Q: The target is heme biosynthesis protein HemY from a Tissierellia bacterium.

Target sequence: MLINTTKETVDEIKKVIEEYPEEGSCVRIFLAGMGCSGPAFGLALDERGEKDLYYESEGQGFVMESSFYEEYGDFNIEYADGGYIVRPVNAPAAFNGCASCAGGCN

Starting nanobody: QVQLVESGGGLVQAGGSLRLSCAASGSISSLNRKGWYRQAPGKQRELVAVIKRSRRRIYADSVEGRSTISSDNAKNTVYLQLSSLKPEDTAVYYCNARAVILSWRTEYLDYWGQGTQVTVSS

Predicted complex (target, then binder):
Amino acid sequence: MLINTTKETVDEIKKVIEEYPEEGSCVRIFLAGMGCSGPAFGLALDERGEKDLYYESEGQGFVMESSFYEEYGDFNIEYADGGYIVRPVNAPAAFNGCASCAGGCN
Amino acid sequence: QVQLVESGGGLVQAGGSLRLSCAASGSISSLNRKGWYRQAPGKQRELVAVIKRSRRRIYADSVEGRSTISSDNAKNTVYLQLSSLKPEDTAVYYCNARAVILSWRTEYLDYWGQGTQVTVSS
Repeated sequence: MLINTTKETVDEIKKVIEEYPEEGSCVRIFLAGMGCSGPAFGLALDERGEKDLYYESEGQGFVMESSFYEEYGDFNIEYADGGYIVRPVNAPAAFNGCASCAGGCN
Repeated sequence: QVQLVESGGGLVQAGGSLRLSCAASGSISSLNRKGWYRQAPGKQRELVAVIKRSRRRIYADSVEGRSTISSDNAKNTVYLQLSSLKPEDTAVYYCNARAVILSWRTEYLDYWGQGTQVTVSS
């Protein structure tokens, strides 16, 4: 498991961890939802569980379930414009063109 | 918005058992901290039991050894089994689910049910 991120991104994450210490010291990558343009991913504060893969990037621990990694692979995580962008490394280039589900999400 | 609805409360004799259920209107599998709190008359709300997404369980000292928390993510339901009930367990029991989400902005999610009354008679 590899998590590509930046020192700047990790610095922002650590501010949140310090504010909510009982929520955990790791960042979980998870499936936030399914849209017509595919899965949407999120980050949450959490702790490492028994079924989790662990990777440390820029001094921050990241976790995801092993079955989740088998489906989606490695991730890129970037903090920009006051928010986090979370994408699989192998994601389709949906933003460079119309998604196959153009015109509607159900 | 997730709505939480508690059930399984009621009047029970001391020494008896109850199973509380908390049904969610949407998925709670991604929420990191799910659990039960209670508030007796004239007291502050207190933790009873929590289950973390990691499956680690936390119990208040007053119910340790006689309570079990569990989660069924497929049914979006959290359960609390209480046994050896005592009159001091009388309270309104609340379901809670929370997370800190790092997305386009940091979001604090904190969902509460309306509560279910548990009354333990001596």

All structures and outcomes here are computed predictions, not experimental results.

Numbering each chain sequentially, the binder's Arg56, in CDR2, forms a salt bridge with target Glu47. What is the predicted effect of Arg56Gln on binding?

A: Negative. Glutamine only grazes Glu47, and losing the charge pair probably outweighs a new one between binder Arg53 and target Asp46. The starting design remains the baseline.

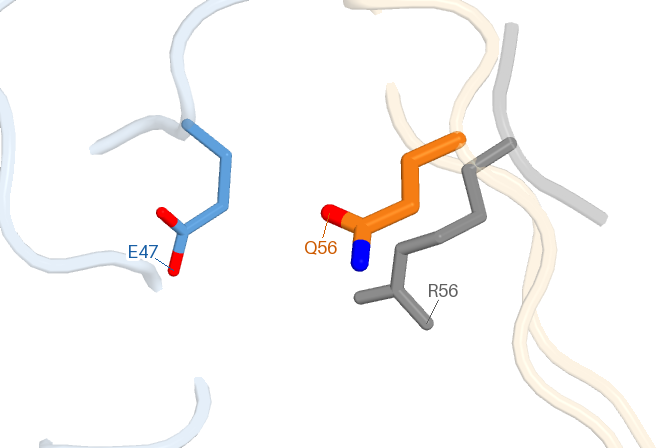
Arg56Gln near target Glu47, with the old side chain gray, the new one orange and target residues blue. Here and below, any dashes link polar atoms that lie close in one sampled model; the description keeps to bonds found in a majority of the models.

Q: Binder Arg53 lies against the target's like-charged Arg28, while Leu102, in CDR3, nestles among target Ile13, Val16, Leu43 and Tyr84. Is the Arg53Ser, Leu102Tyr variant a poorer binder?

A: Yes, it is predicted to be poorer, and cannot be placed reliably. Tyrosine may be too bulky for that hydrophobic pocket, but neither swap is isolated.

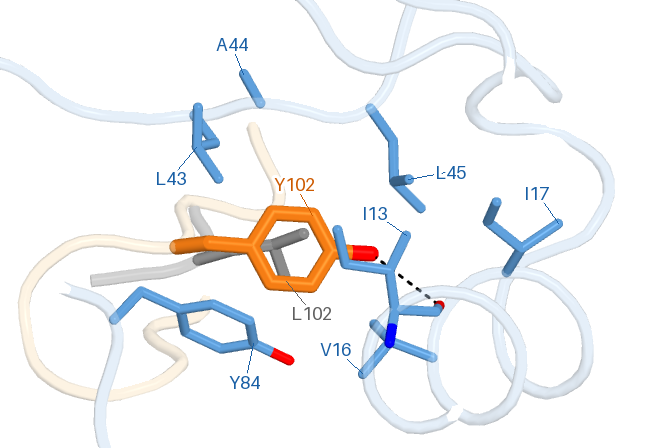
Leu102Tyr among target Ile13, Val16, Leu43 and Tyr84.

Q: Binder Asn32, in CDR1, hydrogen-bonds to the backbone of target Leu45, and Arg98 skims target Glu22 and Glu23. Binder Val100 rests against target Tyr20, Glu23 and Leu45, pairing backbones with Leu45. Which way, if any, would Asn32Arg, Arg98His and Val100Asn move binding?

A: Sharply downward in the prediction, with no dependable placement. Putting a polar group in valine's nonpolar seat is one plausible cause.

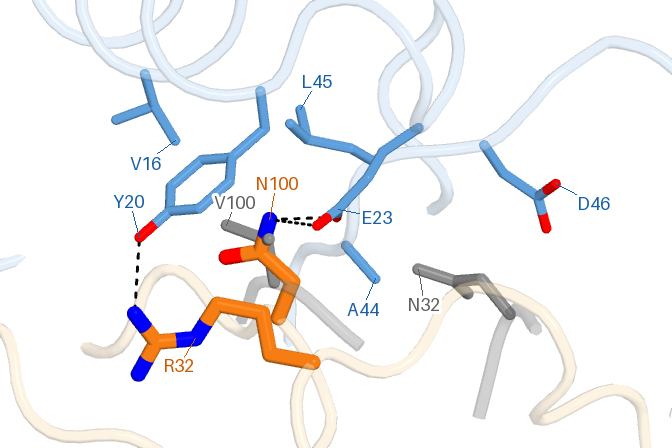
Val100Asn and Asn32Arg near target Tyr20, Glu23, Leu45 and Asp46.

Q: Binder Tyr108, in CDR3, leans on target Tyr20. Might Tyr108Arg weaken binding?

A: No, predicted binding is stronger, and this becomes the baseline. Arginine leans on the same ring, so the contacts leave the gain unexplained.

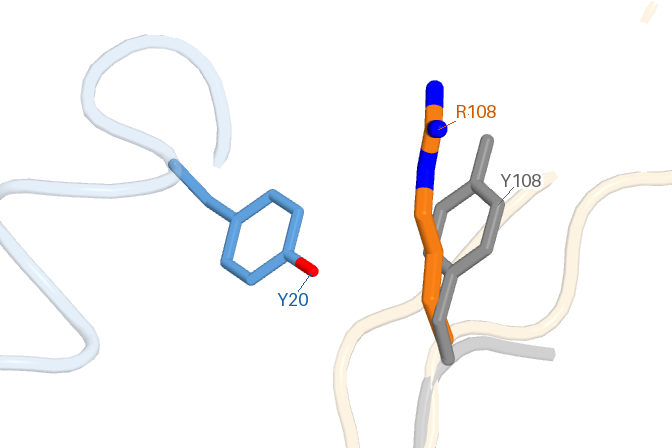
Tyr108Arg beside target Tyr20.

Q: Binder Trp104 now only brushes target Gly82, Gly83 and Tyr84. Would Trp104Pro hurt?

A: No, it is predicted to help, and it is carried forward. Pro104 takes over Ser103's backbone hydrogen bond to target Tyr84, and Leu102 also reaches target Val27. Proline may hold the loop in a shape that fits.

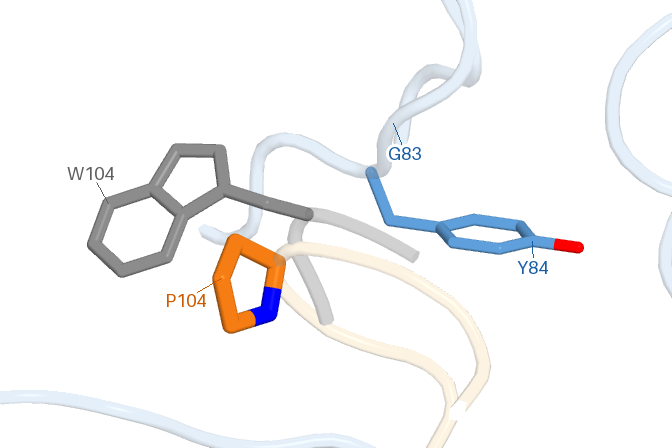
Trp104Pro beside target Gly83 and Tyr84.

Q: Binder Ser29 has no lasting contact, and Arg55 sits near target Lys51. What is the effect of Ser29Ala with Arg55Gly?

A: Positive, by prediction, so both join the baseline. Neither new residue engages the target, though binder Asn32 gains a hydrogen bond to the backbone of target Glu23. Relief of repulsion from Lys51 is plausible, but the swaps come together.

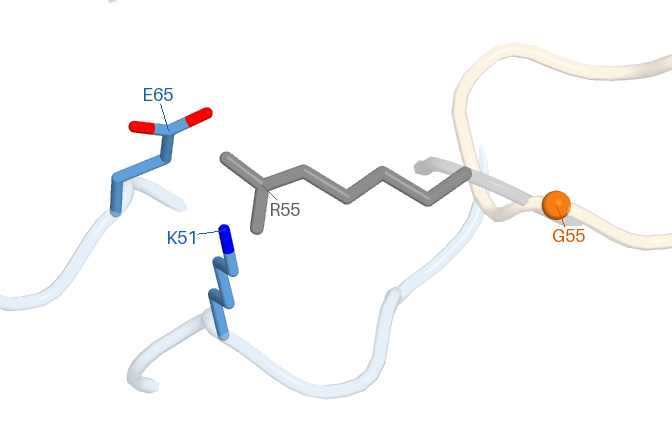
Arg55Gly near target Lys51 and Glu65.

Q: Binder Ser103 touches target Leu43 and hydrogen-bonds to its backbone. Is the Ser103Ile variant a poorer binder?

A: No, it is predicted to be about equivalent, and serine stays. Isoleucine lies against target Gly42, Leu43, Tyr84, Ile85 and Val86, so wider packing may offset the lost hydrogen bond.

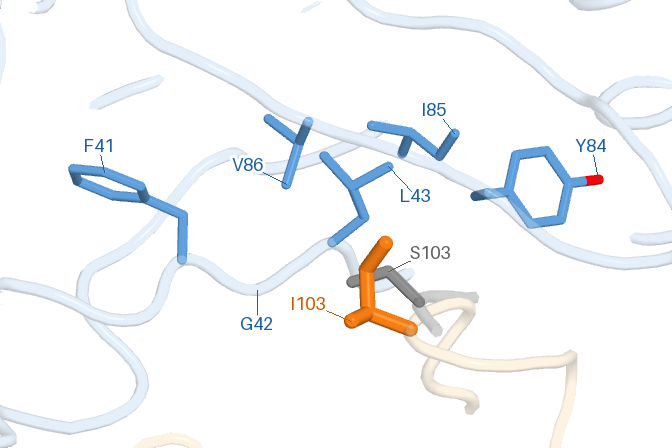
Ser103Ile among target Gly42, Leu43, Tyr84, Ile85 and Val86.

Q: Binder Asn32 bonds to the backbones of target Glu23 and Leu45. Binder Arg33 grazes target Glu22 and Glu23, and Ile101 grazes target Phe30, Leu43 and Ala44. Where would Asn32Ser, Arg33Ala and Ile101Glu move binding?

A: Upward in the prediction, making a new baseline. Ser32 hydrogen-bonds to Glu23, Ala33 is out of contact, and Glu101 stays marginal. Binder Ser30 settles against Phe30, while Lys52 loses its salt bridge to target Glu47. No single swap can take the credit.

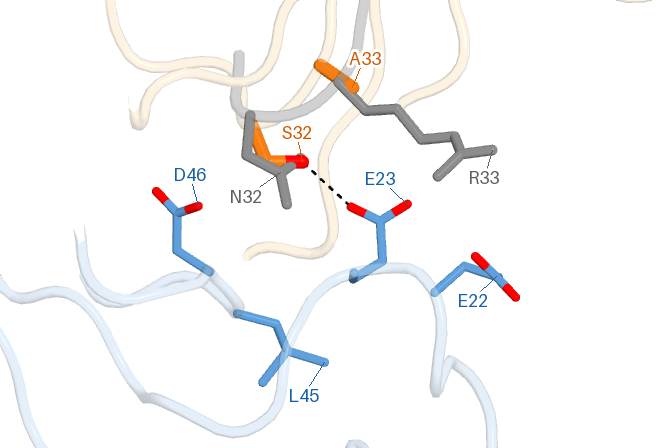
Asn32Ser and Arg33Ala near target Glu22, Glu23, Leu45 and Asp46.

Q: Binder Ser30 rests on target Phe30, Lys52 still touches target Glu47, and Arg105 hydrogen-bonds to the backbone of target Gly82. Could you tell me whether Ser30Lys, Lys52Ala and Arg105Glu weaken binding?

A: Yes, predicted binding is far weaker. All three contacts fade to glancing ones, with Lys30 shifting toward target Leu31 and Ala32. The losses may add up.

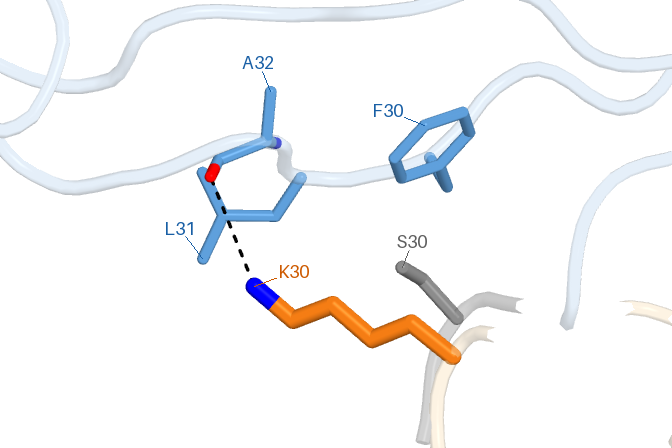
Ser30Lys near target Phe30, Leu31 and Ala32.

Q: Binder Ala99, in CDR3, just reaches target Glu23. Would Ala99Asn hurt?

A: Yes, it is predicted to hurt. Asparagine only skims target Glu23, Ala44 and Leu45, and binder Lys52 gains a bond to the Glu23 backbone. The contacts offer no clear cause.

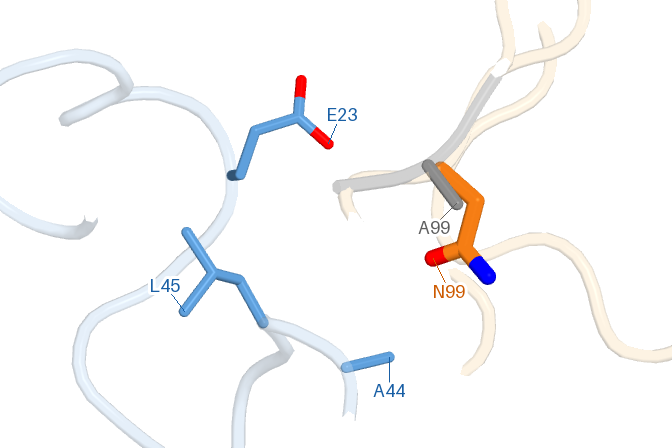
Ala99Asn near target Glu23, Ala44 and Leu45.

Q: Binder Lys52 lies along target Glu47. What is the effect of Lys52Ala alone?

A: Negative, as modelled. Alanine hardly reaches Glu47, suggesting that lysine's length or charge matters even without a salt bridge. The drop is smaller than when Ser30Lys and Arg105Glu accompany it, so that pair probably adds harm.

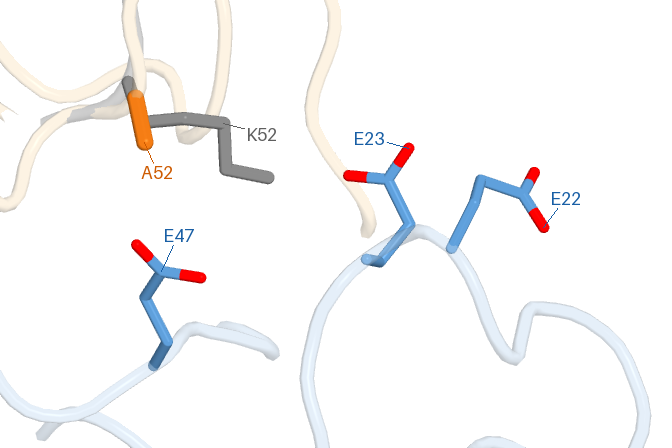
Lys52Ala near target Glu22, Glu23 and Glu47.

Q: Binder Arg108 leans on target Tyr20. Is the Arg108Val variant a poorer binder?

A: No, its predicted binding is about the same, and arginine stays. Valine also meets Tyr20, so positive charge seems unnecessary here.

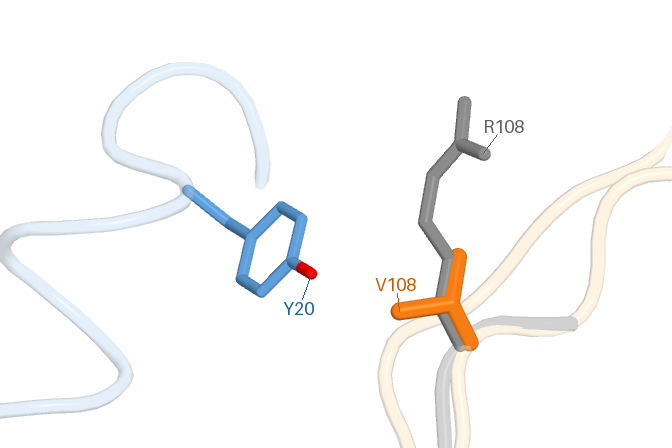
Arg108Val beside target Tyr20.

Q: Binder Ile58 has no lasting contact, while Ser103 and Arg105 bond to the backbones of target Leu43 and Gly82. Which way would Ile58Asn, Ser103Gly and Arg105Glu move binding?

A: Steeply downward, by prediction. Asn58 and Glu105 make no stable contact, Gly103 only brushes target Gly82 and Tyr84, and Pro104 loses its backbone bond to Tyr84. This stretch of CDR3 appears to loosen.

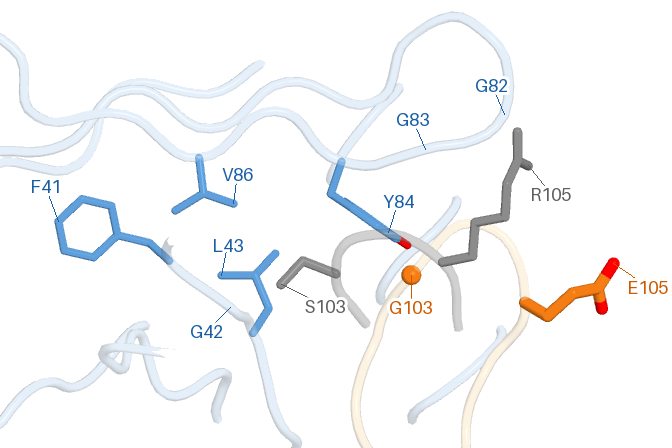
Ser103Gly and Arg105Glu near target Leu43, Gly82, Gly83 and Tyr84.

Q: Binder Lys52 touches target Glu47, and Arg53 touches target Arg28. I wonder whether Lys52Asn with Arg53Val makes a weaker binder.

A: Yes, far weaker in the prediction. Asn52 hydrogen-bonds to Glu47 and Val53 meets target Asp46, but binder Ser54 no longer nestles against Glu47. Removing two positive charges beside these acidic residues may cost more than ending the repulsion from Arg28 saves.

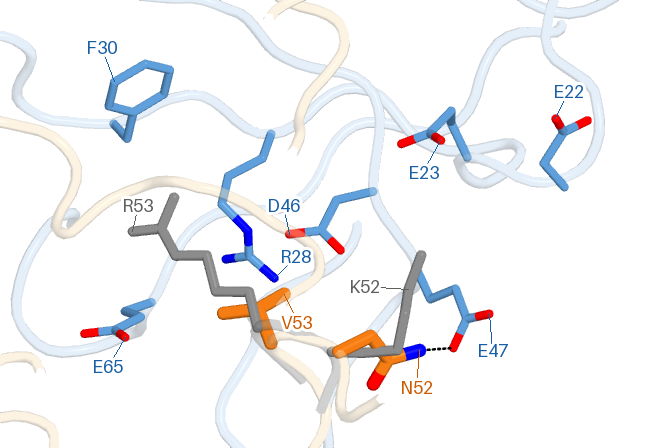
Arg53Val and Lys52Asn near target Arg28, Asp46 and Glu47.

Q: Binder Ser30 rests on target Phe30, and Ser103 holds target Leu43. Would Ser30Lys with Ser103Gly hurt?

A: Yes, it is predicted to hurt badly. Lys30 bonds to the backbone of target Leu31, Gly103 scarcely meets the target, and Pro104 again loses its bond to target Tyr84. That loss accompanies both Gly103 variants, hinting that glycine is too flexible here, though it never appears alone.

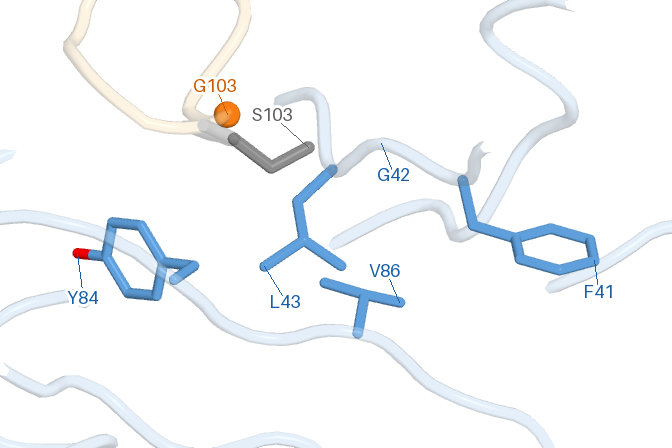
Ser103Gly near target Gly42, Leu43, Tyr84 and Val86.

Q: Binder Ser32 hydrogen-bonds to target Glu23, and Val100 sits against target Tyr20, Glu23 and Leu45. What is the effect of Ser32Lys with Val100Arg?

A: Strongly negative in the prediction, with no trustworthy placement. Despite the acidic neighbors, long charged side chains may not fit. Both variants replacing Val100 also change position 32, so the blame cannot be divided.

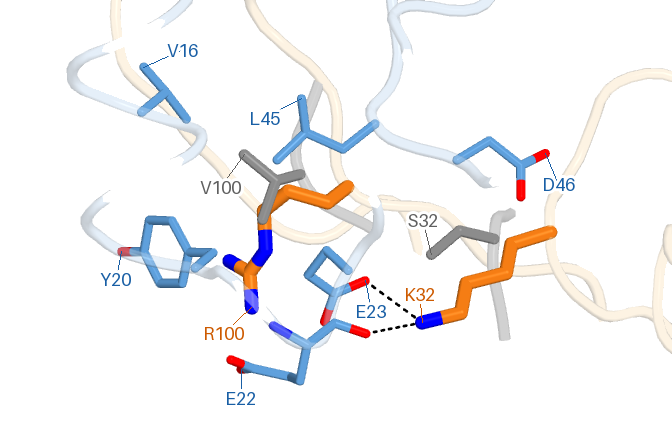
Val100Arg and Ser32Lys near target Tyr20, Glu22, Glu23 and Leu45.

Q: Which design comes out best overall?

A: The one carrying Ser29Ala, Asn32Ser, Arg33Ala, Arg55Gly, Ile101Glu, Trp104Pro and Tyr108Arg. It is predicted to bind far better than the start, with a confidently modelled interface.

Final sequence: QVQLVESGGGLVQAGGSLRLSCAASGSIASLSAKGWYRQAPGKQRELVAVIKRSGRRIYADSVEGRSTISSDNAKNTVYLQLSSLKPEDTAVYYCNARAVELSPRTERLDYWGQGTQVTVSS

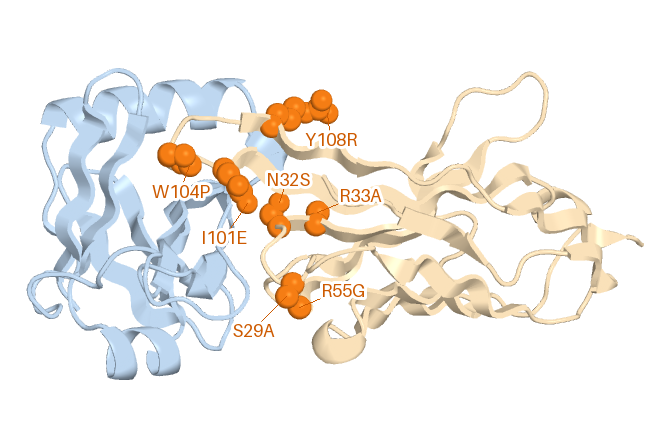
The whole final complex, with the target pale blue, the binder pale orange and side chains that differ from the start as orange spheres.

Q: What does this target want from a binder?

A: The predictions favor a CDR3 that hydrogen-bonds to the target's backbone at Leu45, Leu43, Tyr84 and Gly82. Binder Val100 and Leu102 supply the nonpolar core, with Leu102 among target Ile13, Val16, Val27, Leu43, Leu45 and Tyr84. Binder position 103 accepts serine or isoleucine, 104 prefers proline to tryptophan, and 108 does better against target Tyr20 with arginine or valine than with tyrosine.

Around that core, they favor binder Lys52 and Arg56 beside target Glu47. The best design also sets Ser32 and Arg98 against target Glu23, and keeps Ser30, Arg53 and Arg105.

They disfavor removing the positive side chains at binder positions 52 or 56, and asparagine at 99. On evidence from combined swaps only, they also argue against polar or charged residues at 100, tyrosine at 102, glycine at 103, glutamate at 105, and long basic side chains at 30 or 32.